Computed substitution series for a minibinder against a hemerythrin domain-containing protein

The target is a hemerythrin domain-containing protein from Chitinophagaceae.

Target sequence: MKKITPLKRSKHLVVLSRDHHQGLLVVWKLRQGLANHVAADTLLAFLRHEFRHHLEPHFQIEENQLFGALPADDALKLTAEAQHSQLRHLAREAGKIPEGGENIQENGYKLAEAFAMLLDDHIRFEERILFPHLEKMLTESQLEAIGAQLESEHALTQEVPWQQPFWLRK

Starting minibinder, the first baseline: SELAELEERLMESFFVKYFEELDLDAFSDIFDGLYDIIQDVVEDAAGDGSSEEDIVKEVSKKFKKLLKKFND

Structure prediction before any mutation:
């Protein structure tokens, strides 16, 4: 039986962990849409919406304010950067699937599945591996300075909700 | 629809209240349970005309039972 546990995260990084909870909700919604056989063009539009308004700003904050604190050749940072790059790639590919073309449902479902899987893996990698690594590598003073910048940039982001709750069961 | 809008509001309200401070490993299982509770309670209430206040109380009651299950 899993035990309910509070988030164990430096207070200076917690704003990013809250973003990760929202990202897991995106994964869950995509998986619900796939399970409910929601039209692939709706799933791809949702994916692109969440990426543009919520995920890309989150990735930029991490890249601009957090990853620079690690050495250029840090293997865990490089892994996270590669995952960001691949998620950007999948979001771009979601915009290229032709409307009304043959195999749009099959190709769109494959893309939504791949995006959901990679996003889930990426969030868990950051929470389980990268963020603990950062907390060990950095002093409290360094984390405090980073935390102030993270809060400042995060305060500039805006929530843009998606209006069609396709993830609800009929 | 009115039911879908209520379900979304309940999901958001309980998410803000309970989920932003949870460890990642617990999140997915508890959230799935919350969503199932909300759908079941709202469906039942549509059949018997329960108020939104009564729906919130019933969801809260069932969710607290779910949370106790995870702590045992």
């Amino acid at each position: 039986m899993k035990k309910i546990t509070p988030l164990k995260r430096s207070k200076h990084l917690v704003v990013l962990s809250r973003d990760h909870h929202q990202g897991l909700l995106v994964v869950w919604k995509l998986r619900q849409g796939l399970a409910n056989h929601v039209a692939a063009d709706t799933l791809l539009a949702f994916l692109r919406h969440e990426f543009r308004h919520h995920l890309e700003p989150h990735f930029q904050i991490e890249e601009n304010q957090l990853f620079g604190a690690l050495p250029a050749d840090d293997a865990l940072k490089l892994t996270a950067e590669a995952q960001h790059s691949q998620l950007r790639h999948l979001a771009r590919e979601a915009g290229k699937i032709p409307e009304g073309g043959e195999n749009i449902q099959e190709n769109g479902y494959k893309l939504a599945e791949a995006f959901a899987m990679l996003l889930d893996d990426h969030i868990r990698f950051e929470e389980r591996i990268l963020f603990p690594h950062l907390e060990k590598m950095l002093t409290e003073s360094q984390l405090e300075a980073i935390g102030a910048q993270l809060e400042s940039e995060h305060a500039l982001t805006q929530e843009v909700p998606w209006q069609q709750p396709f993830w609800l069961r009929k | 629809s009115e039911l879908a809008e209520l379900e979304e509001r309940l999901m958001e309200s309980f998410f803000v209240k309970y989920f932003e401070e949870l460890d990642l490993d617990a999140f997915s299982d508890i959230f799935d349970g919350l969503y199932d509770i909300i759908q079941d309670v709202v469906e039942d209430a549509a059949g018997d005309g329960s108020s939104e206040e009564d729906i919130v109380k019933e969801v809260s009651k069932k969710f607290k039972k779910l949370l106790k299950k995870f702590n045992d």

Every structure and every verdict on binding below comes out of computation; none of it has been measured.

1. Round 1 makes two substitutions in helix 1 of the binder, valine 16 to asparagine and phenylalanine 19 to tryptophan. Together they are predicted to strengthen binding, and both are carried into the new baseline. Val16 has no lasting contact with the target, whereas Asn16 hydrogen-bonds to target Arg18. Phe19 only grazes target His21; Trp19 lies against Val14, Ser17, Arg18 and His21. Some contacts elsewhere are lost, including those of binder Ile30 and Leu67 with target Ile4. The likely reason for the gain is the larger aromatic surface of tryptophan together with the polar asparagine beside an arginine, though the round cannot divide the credit.

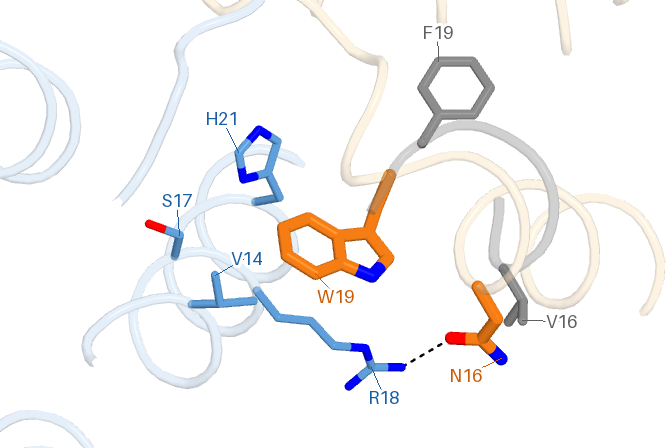
Close-up of phenylalanine 19 to tryptophan and valine 16 to asparagine, with the old side chains gray, the new ones orange, and target residues Val14, Ser17, Arg18 and His21 blue. The close-ups each come from a single predicted structure, whose polar contacts are dashed; the discussion ignores those that don't recur across predictions.

2. Round 2 pairs glutamate 7 to tyrosine, in helix 1, with alanine 26 to glycine, in the loop between helices 1 and 2. Predicted binding is weaker, so the baseline stays as it was. Residue 7 rests against target Leu168 both before and after. Ala26 touches target Ile4, and Gly26 does not, presumably because glycine has no side chain to offer. The hydrogen bond between binder Gln39 and target Arg169 also disappears. With two substitutions made at once, neither can be singled out as the cause.

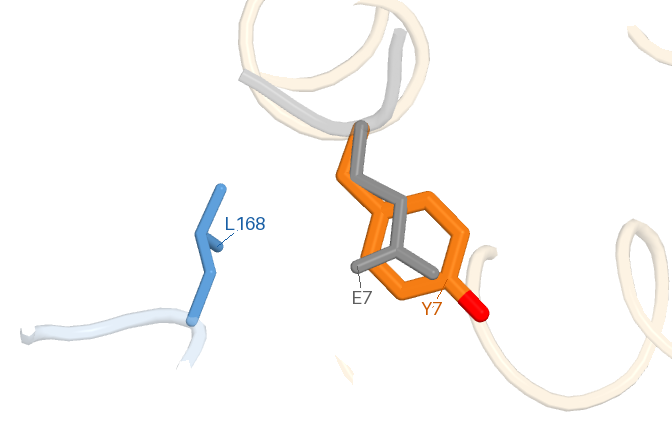
Close-up of glutamate 7 to tyrosine, with target residue Leu168.

3. Round 3 makes two substitutions in helix 1, glutamate 7 to serine and phenylalanine 15 to valine. Predicted binding is far stronger, and both join the baseline. Ser7 keeps the contact with target Leu168 that Glu7 had. Phe15 lies against His21, Gln22 and Leu25 of the target, while Val15 holds on to His21 alone. Its neighbors gain, however: Met11 now meets Leu25, and Glu12 forms a salt bridge with Lys29 and a hydrogen bond from its backbone to Gln22. Asn16 loses its hydrogen bond to Arg18, and Phe27 its contacts with His21 and Leu25. One inference is that the smaller valine leaves room for Met11 and Glu12 to approach, but the share owed to Ser7 is unknown.

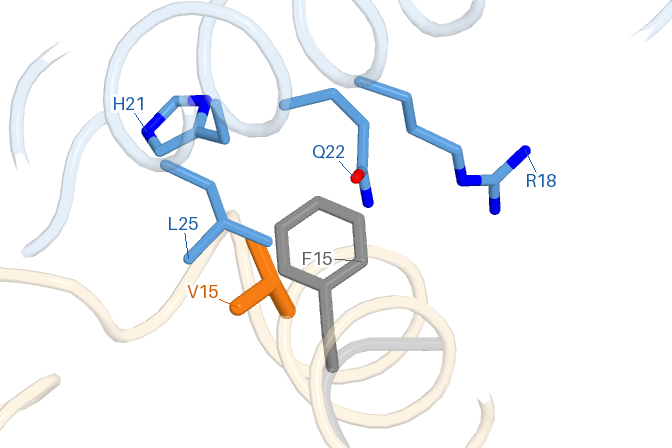
Close-up of phenylalanine 15 to valine, with target residues Arg18, His21, Gln22 and Leu25.

4. Round 4 combines leucine 24 to methionine, in the loop between helices 1 and 2, with aspartate 72 to glutamine, at the end of the chain. Predicted binding is about the same, and the baseline is kept. Met24 trades the contact with target His21 for one with target Leu24, while still touching Glu127 and Arg128 and keeping its backbone hydrogen bond to Arg124. Asp72 is only marginally near target Lys3, and Gln72 touches nothing. Trp19 loses a backbone hydrogen bond to His21. Leucine and methionine are both hydrophobic and similar in size, which probably explains the small effect.

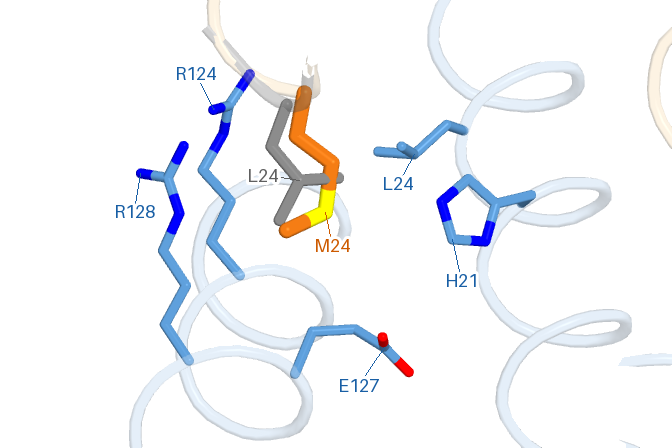
Close-up of leucine 24 to methionine, with target residues His21, Leu24, Arg124, Glu127 and Arg128.

5. Round 5 makes a single substitution in helix 1, valine 15 to alanine. It is predicted to weaken binding by a large margin, and valine stays in the baseline. Val15 rests against target His21; Ala15 loses that contact and comes only marginally close to Leu25. Nearby, Met11 lets go of Leu25, Glu12 loses its backbone hydrogen bond to Gln22, and Trp19 parts from Arg9. A new contact between Glu8 and target Pro165 does not make up for this. Alanine is probably too small to fill the space beside His21.

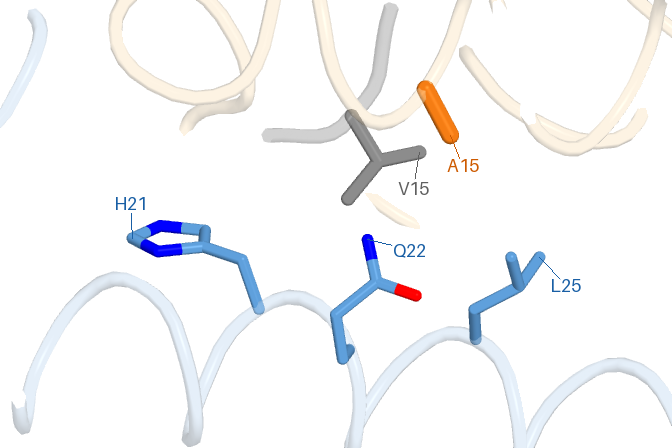
Close-up of valine 15 to alanine, with target residues His21, Gln22 and Leu25.

6. Round 6 joins serine 7 to aspartate, in helix 1, with leucine 22 to methionine, in the loop that follows. Predicted binding is weaker, and neither substitution is kept. Asp7 still lies against target Leu168, as Ser7 does, so that contact offers no explanation. Leu22 sits against target His21, but Met22 merely brushes His21 and Ile4. Binder Tyr35 also loses its contact with Arg169. The poorer fit at His21 is a plausible contributor, although the two substitutions are not tested apart.

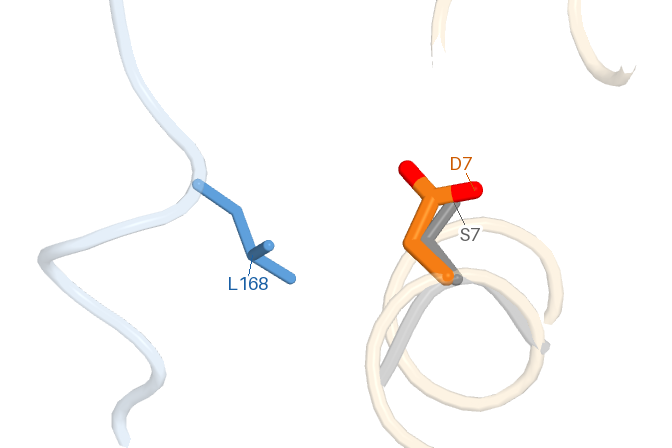
Close-up of serine 7 to aspartate, with target residue Leu168.

7. Round 7 makes two substitutions in helix 2, serine 28 to glutamate and phenylalanine 31 to methionine. Predicted binding hardly moves, and the baseline is unchanged. Ser28 has only slight contact with target Trp28 and Arg31, whereas Glu28 forms a salt bridge with Arg31. Met31 keeps Leu25 and Trp28 but gives up target Leu24. Elsewhere, Asp25 loses its salt bridge with Arg124, and Trp19 its contact with Arg9. A likely reading is that one charge pair is gained as another is lost, leaving little net change.

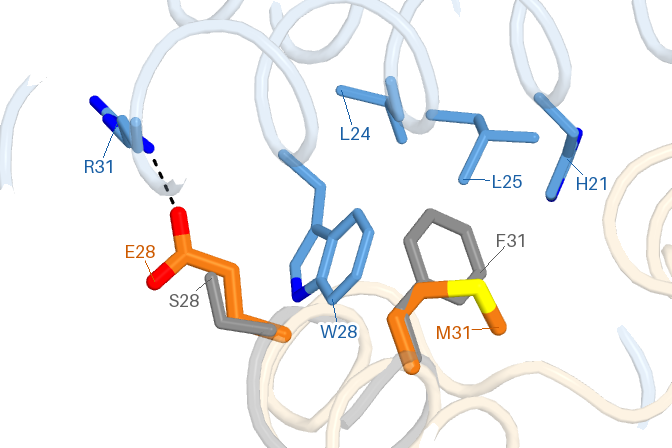
Close-up of phenylalanine 31 to methionine and serine 28 to glutamate, with target residues His21, Leu24, Leu25, Trp28 and Arg31.

8. Round 8 pairs glutamate 12 to lysine, in helix 1, with leucine 24 to phenylalanine, in the loop between helices 1 and 2. The prediction is again about level with the baseline, which stands. Glu12 has a salt bridge with target Lys29. Lys12 instead places like charge near Lys29 but pairs with Glu159, and the backbone hydrogen bond to Gln22 survives. Phe24 retains His21, Glu127 and Arg128 and adds contacts with target Leu24 and Arg124. At position 12, swapping one charge pair for another may explain why so little changes.

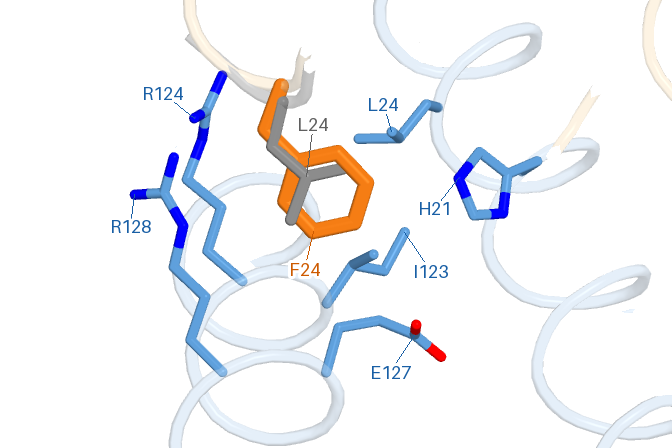
Close-up of leucine 24 to phenylalanine, with target residues His21, Leu24, Ile123, Arg124, Glu127 and Arg128.

9. Round 9 tests leucine 24 to methionine in the loop by itself. Predicted binding is once more about the same, and leucine remains. As in round 4, Met24 exchanges His21 for target Leu24 and keeps Glu127, Arg128 and the backbone hydrogen bond to Arg124. Ser7 loses its contact with Leu168, at no visible cost. The result suggests that this spot accepts any of several hydrophobic side chains.

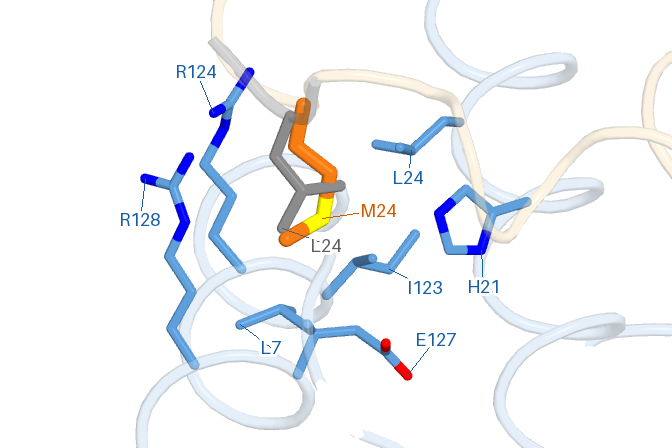
Close-up of leucine 24 to methionine, with target residues Leu7, His21, Leu24, Ile123, Arg124, Glu127 and Arg128.

10. Round 10 makes one substitution in helix 2, glutamate 43 to methionine. Predicted binding is far weaker, and glutamate stays. Glu43 makes only light contact with target Arg169, and Met43 makes none. The surroundings suffer too: Asp40 loses its salt bridge with Arg169, Gln39 its contact with the same arginine, and Ser7 its contact with Leu168. The probable reason is charge, since methionine removes a negative group close to a positive one.

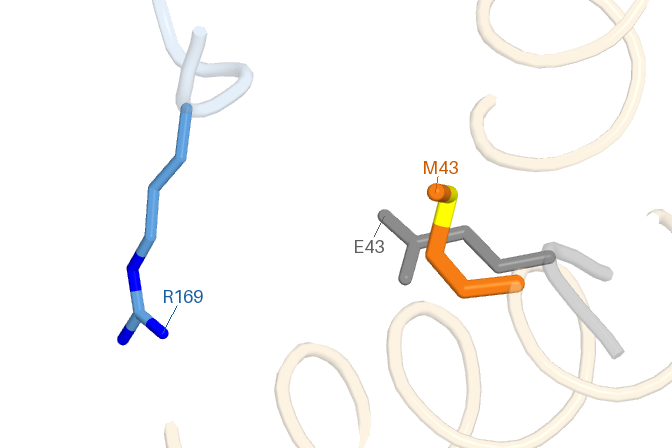
Close-up of glutamate 43 to methionine, with target residue Arg169.

11. Round 11 makes two substitutions in helix 2, aspartate 32 to isoleucine and glutamate 43 to leucine. The pair is predicted to weaken binding greatly, and the baseline holds. Asp32 hydrogen-bonds to target Trp28; Ile32 lies against the same tryptophan without that bond. Leu43, like Met43 before it, has no contact with Arg169. Tyr35 gains a hydrogen bond to Trp167, but Met11 loses Trp28 and binder Leu24 loses Glu127. Losing the acid at position 43 may be enough to account for the drop, given round 10, so the effect of Ile32 remains unclear.

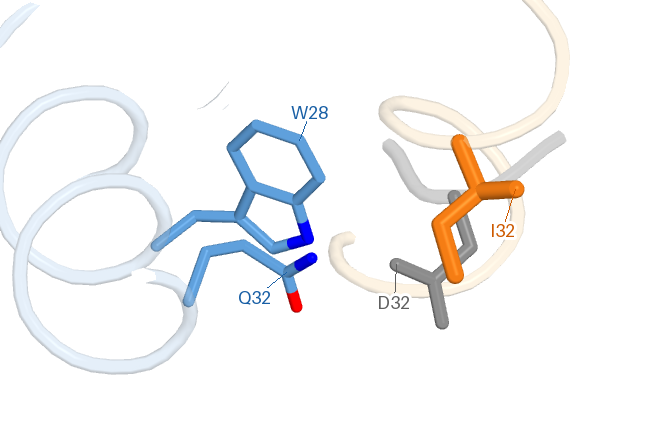
Close-up of aspartate 32 to isoleucine, with target residues Trp28 and Gln32.

12. Round 12 combines glutamate 8 to aspartate, in helix 1, with aspartate 25 to serine, in the loop between helices 1 and 2. Predicted binding is weaker, and both original acids are retained. Asp8 reproduces all the contacts of Glu8: a salt bridge with target Lys29, plus a hydrogen bond to Trp167 and contact with its surface. Asp25 has salt bridges with Arg124 and Arg128, while Ser25 manages only a hydrogen bond to Arg128. Asp40 also loses its salt bridge with Arg169. The missing charge at position 25 is the more visible loss, but the round does not isolate it.

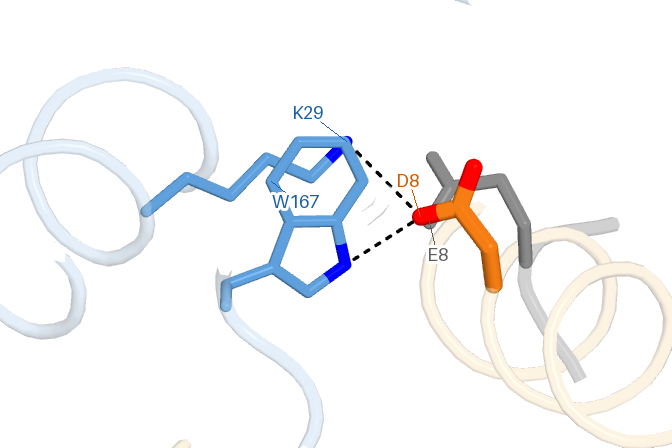
Close-up of glutamate 8 to aspartate, with target residues Lys29 and Trp167.

13. Round 13 makes two substitutions in helix 1, methionine 11 to phenylalanine and asparagine 16 to glutamate. Predicted binding is far weaker, and neither is adopted. Phe11 touches target Leu25 and Trp28 just as Met11 does, and Glu16 even gains a salt bridge with Arg18, where Asn16 has only faint contact. Around them, Glu12 loses its backbone hydrogen bond to Gln22, Val15 its contact with His21, and Trp19 its contact with Arg9. These losses fit the direction of the result, but why it is so large is not evident from the contacts.

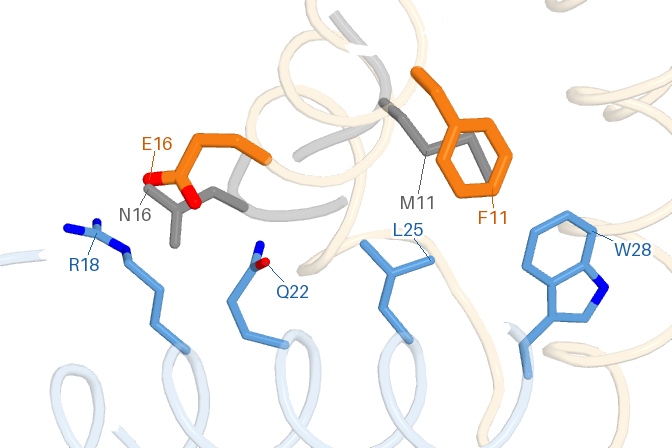
Close-up of methionine 11 to phenylalanine and asparagine 16 to glutamate, with target residues Arg18, Gln22, Leu25 and Trp28.

14. Round 14 makes a single substitution in helix 2, aspartate 32 to threonine. It is predicted to strengthen binding, and Thr32 enters the baseline. Both side chains hydrogen-bond to target Trp28, so that bond does not separate them. Val15 gains contact with Gln22, Ser28 a backbone hydrogen bond to Trp28, and Tyr35 a hydrogen bond to Trp167. In exchange, Ser7 leaves Leu168, Met11 leaves Trp28, and Glu12 loses its salt bridge with Lys29. Possibly an uncharged residue simply suits the aromatic Trp28 better than an acid does.

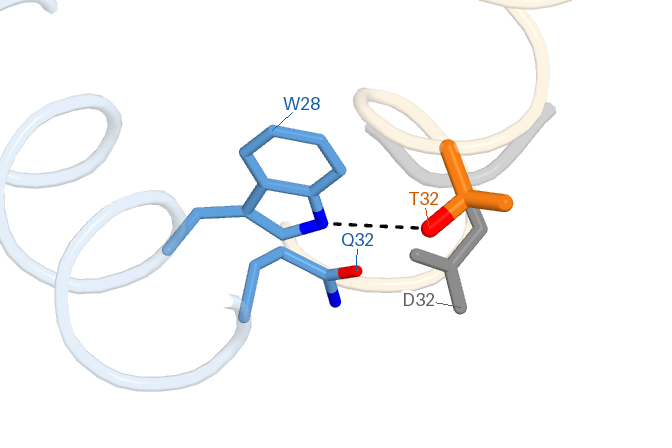
Close-up of aspartate 32 to threonine, with target residues Trp28 and Gln32.

15. Round 15 revisits the same position in helix 2 with threonine 32 to alanine. Predicted binding is about equal, and threonine is kept. Ala32 loses the hydrogen bond to target Trp28 and has only slight contact with it, while Phe27 loses Val27 and Asp120. The hydrogen bond therefore appears dispensable in the model, which is consistent with the absence of charge mattering more here.

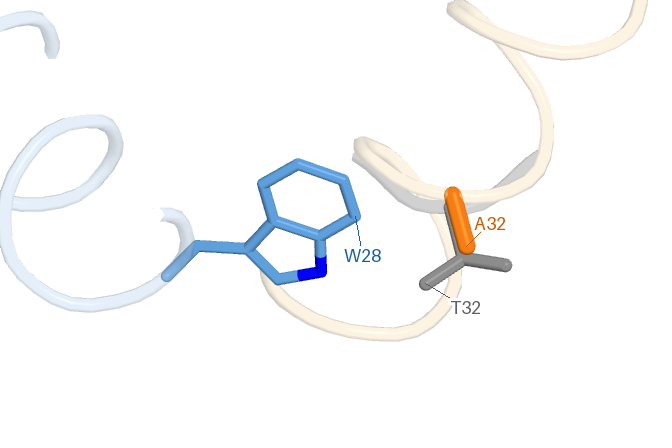
Close-up of threonine 32 to alanine, with target residue Trp28.

16. Round 16 makes one substitution in helix 2, glutamine 39 to arginine. It is predicted to weaken binding, and glutamine stays. Gln39 lies against target Leu168 and Arg169 and hydrogen-bonds to the backbone of Arg169; Arg39 keeps none of this. Glu12 regains its salt bridge with Lys29, but Asn16 loses hydrogen bonds to Arg18 and Gln22. Repulsion between the new positive charge and Arg169 is the likely reason.

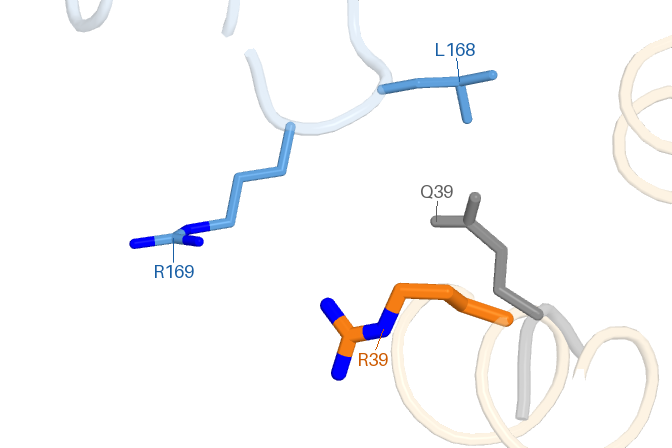
Close-up of glutamine 39 to arginine, with target residues Leu168 and Arg169.

The overall best design is the baseline set in round 14, carrying Ser7, Val15, Asn16, Trp19 and Thr32. Its predicted binding is far stronger than that of the starting design.

Final sequence: SELAELSERLMESFVNKYWEELDLDAFSDIFTGLYDIIQDVVEDAAGDGSSEEDIVKEVSKKFKKLLKKFND

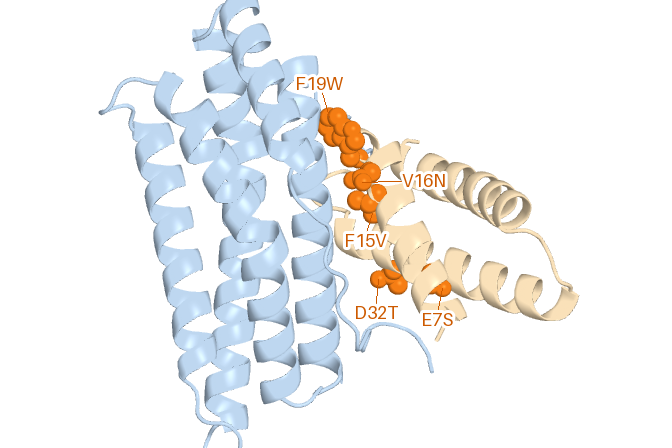
The whole final complex, with the target pale blue, the binder pale orange, and the side chains that differ from the start shown as orange spheres.

What the predictions favor is a binder that matches a surface both greasy and strongly basic. In helix 1, position 15 wants a mid-sized hydrophobic side chain against His21: alanine is clearly too small, while valine's advantage over phenylalanine was seen only alongside Ser7. Tryptophan at 19 and asparagine at 16 look favorable as a pair, and glutamate at 16 is best avoided, though it was tried only together with Phe11. In the loop, position 24 needs something hydrophobic, with leucine, methionine and phenylalanine about equally good.

Acids belong near the target's arginines. Glu43, beside Arg169, has the firmest support, and Asp25, facing Arg124 and Arg128, has weaker support because it was changed together with Glu8. Gln39 should remain neutral and polar, since arginine there loses its hold on Arg169. At position 32, next to Trp28, a small uncharged residue is preferred to aspartate. Position 7 stays unresolved, because its contact with Leu168 looks alike whether binding is predicted to improve or decline. The main things to avoid are removing acids near Arg169, adding positive charge there, and hollowing out the contact with His21.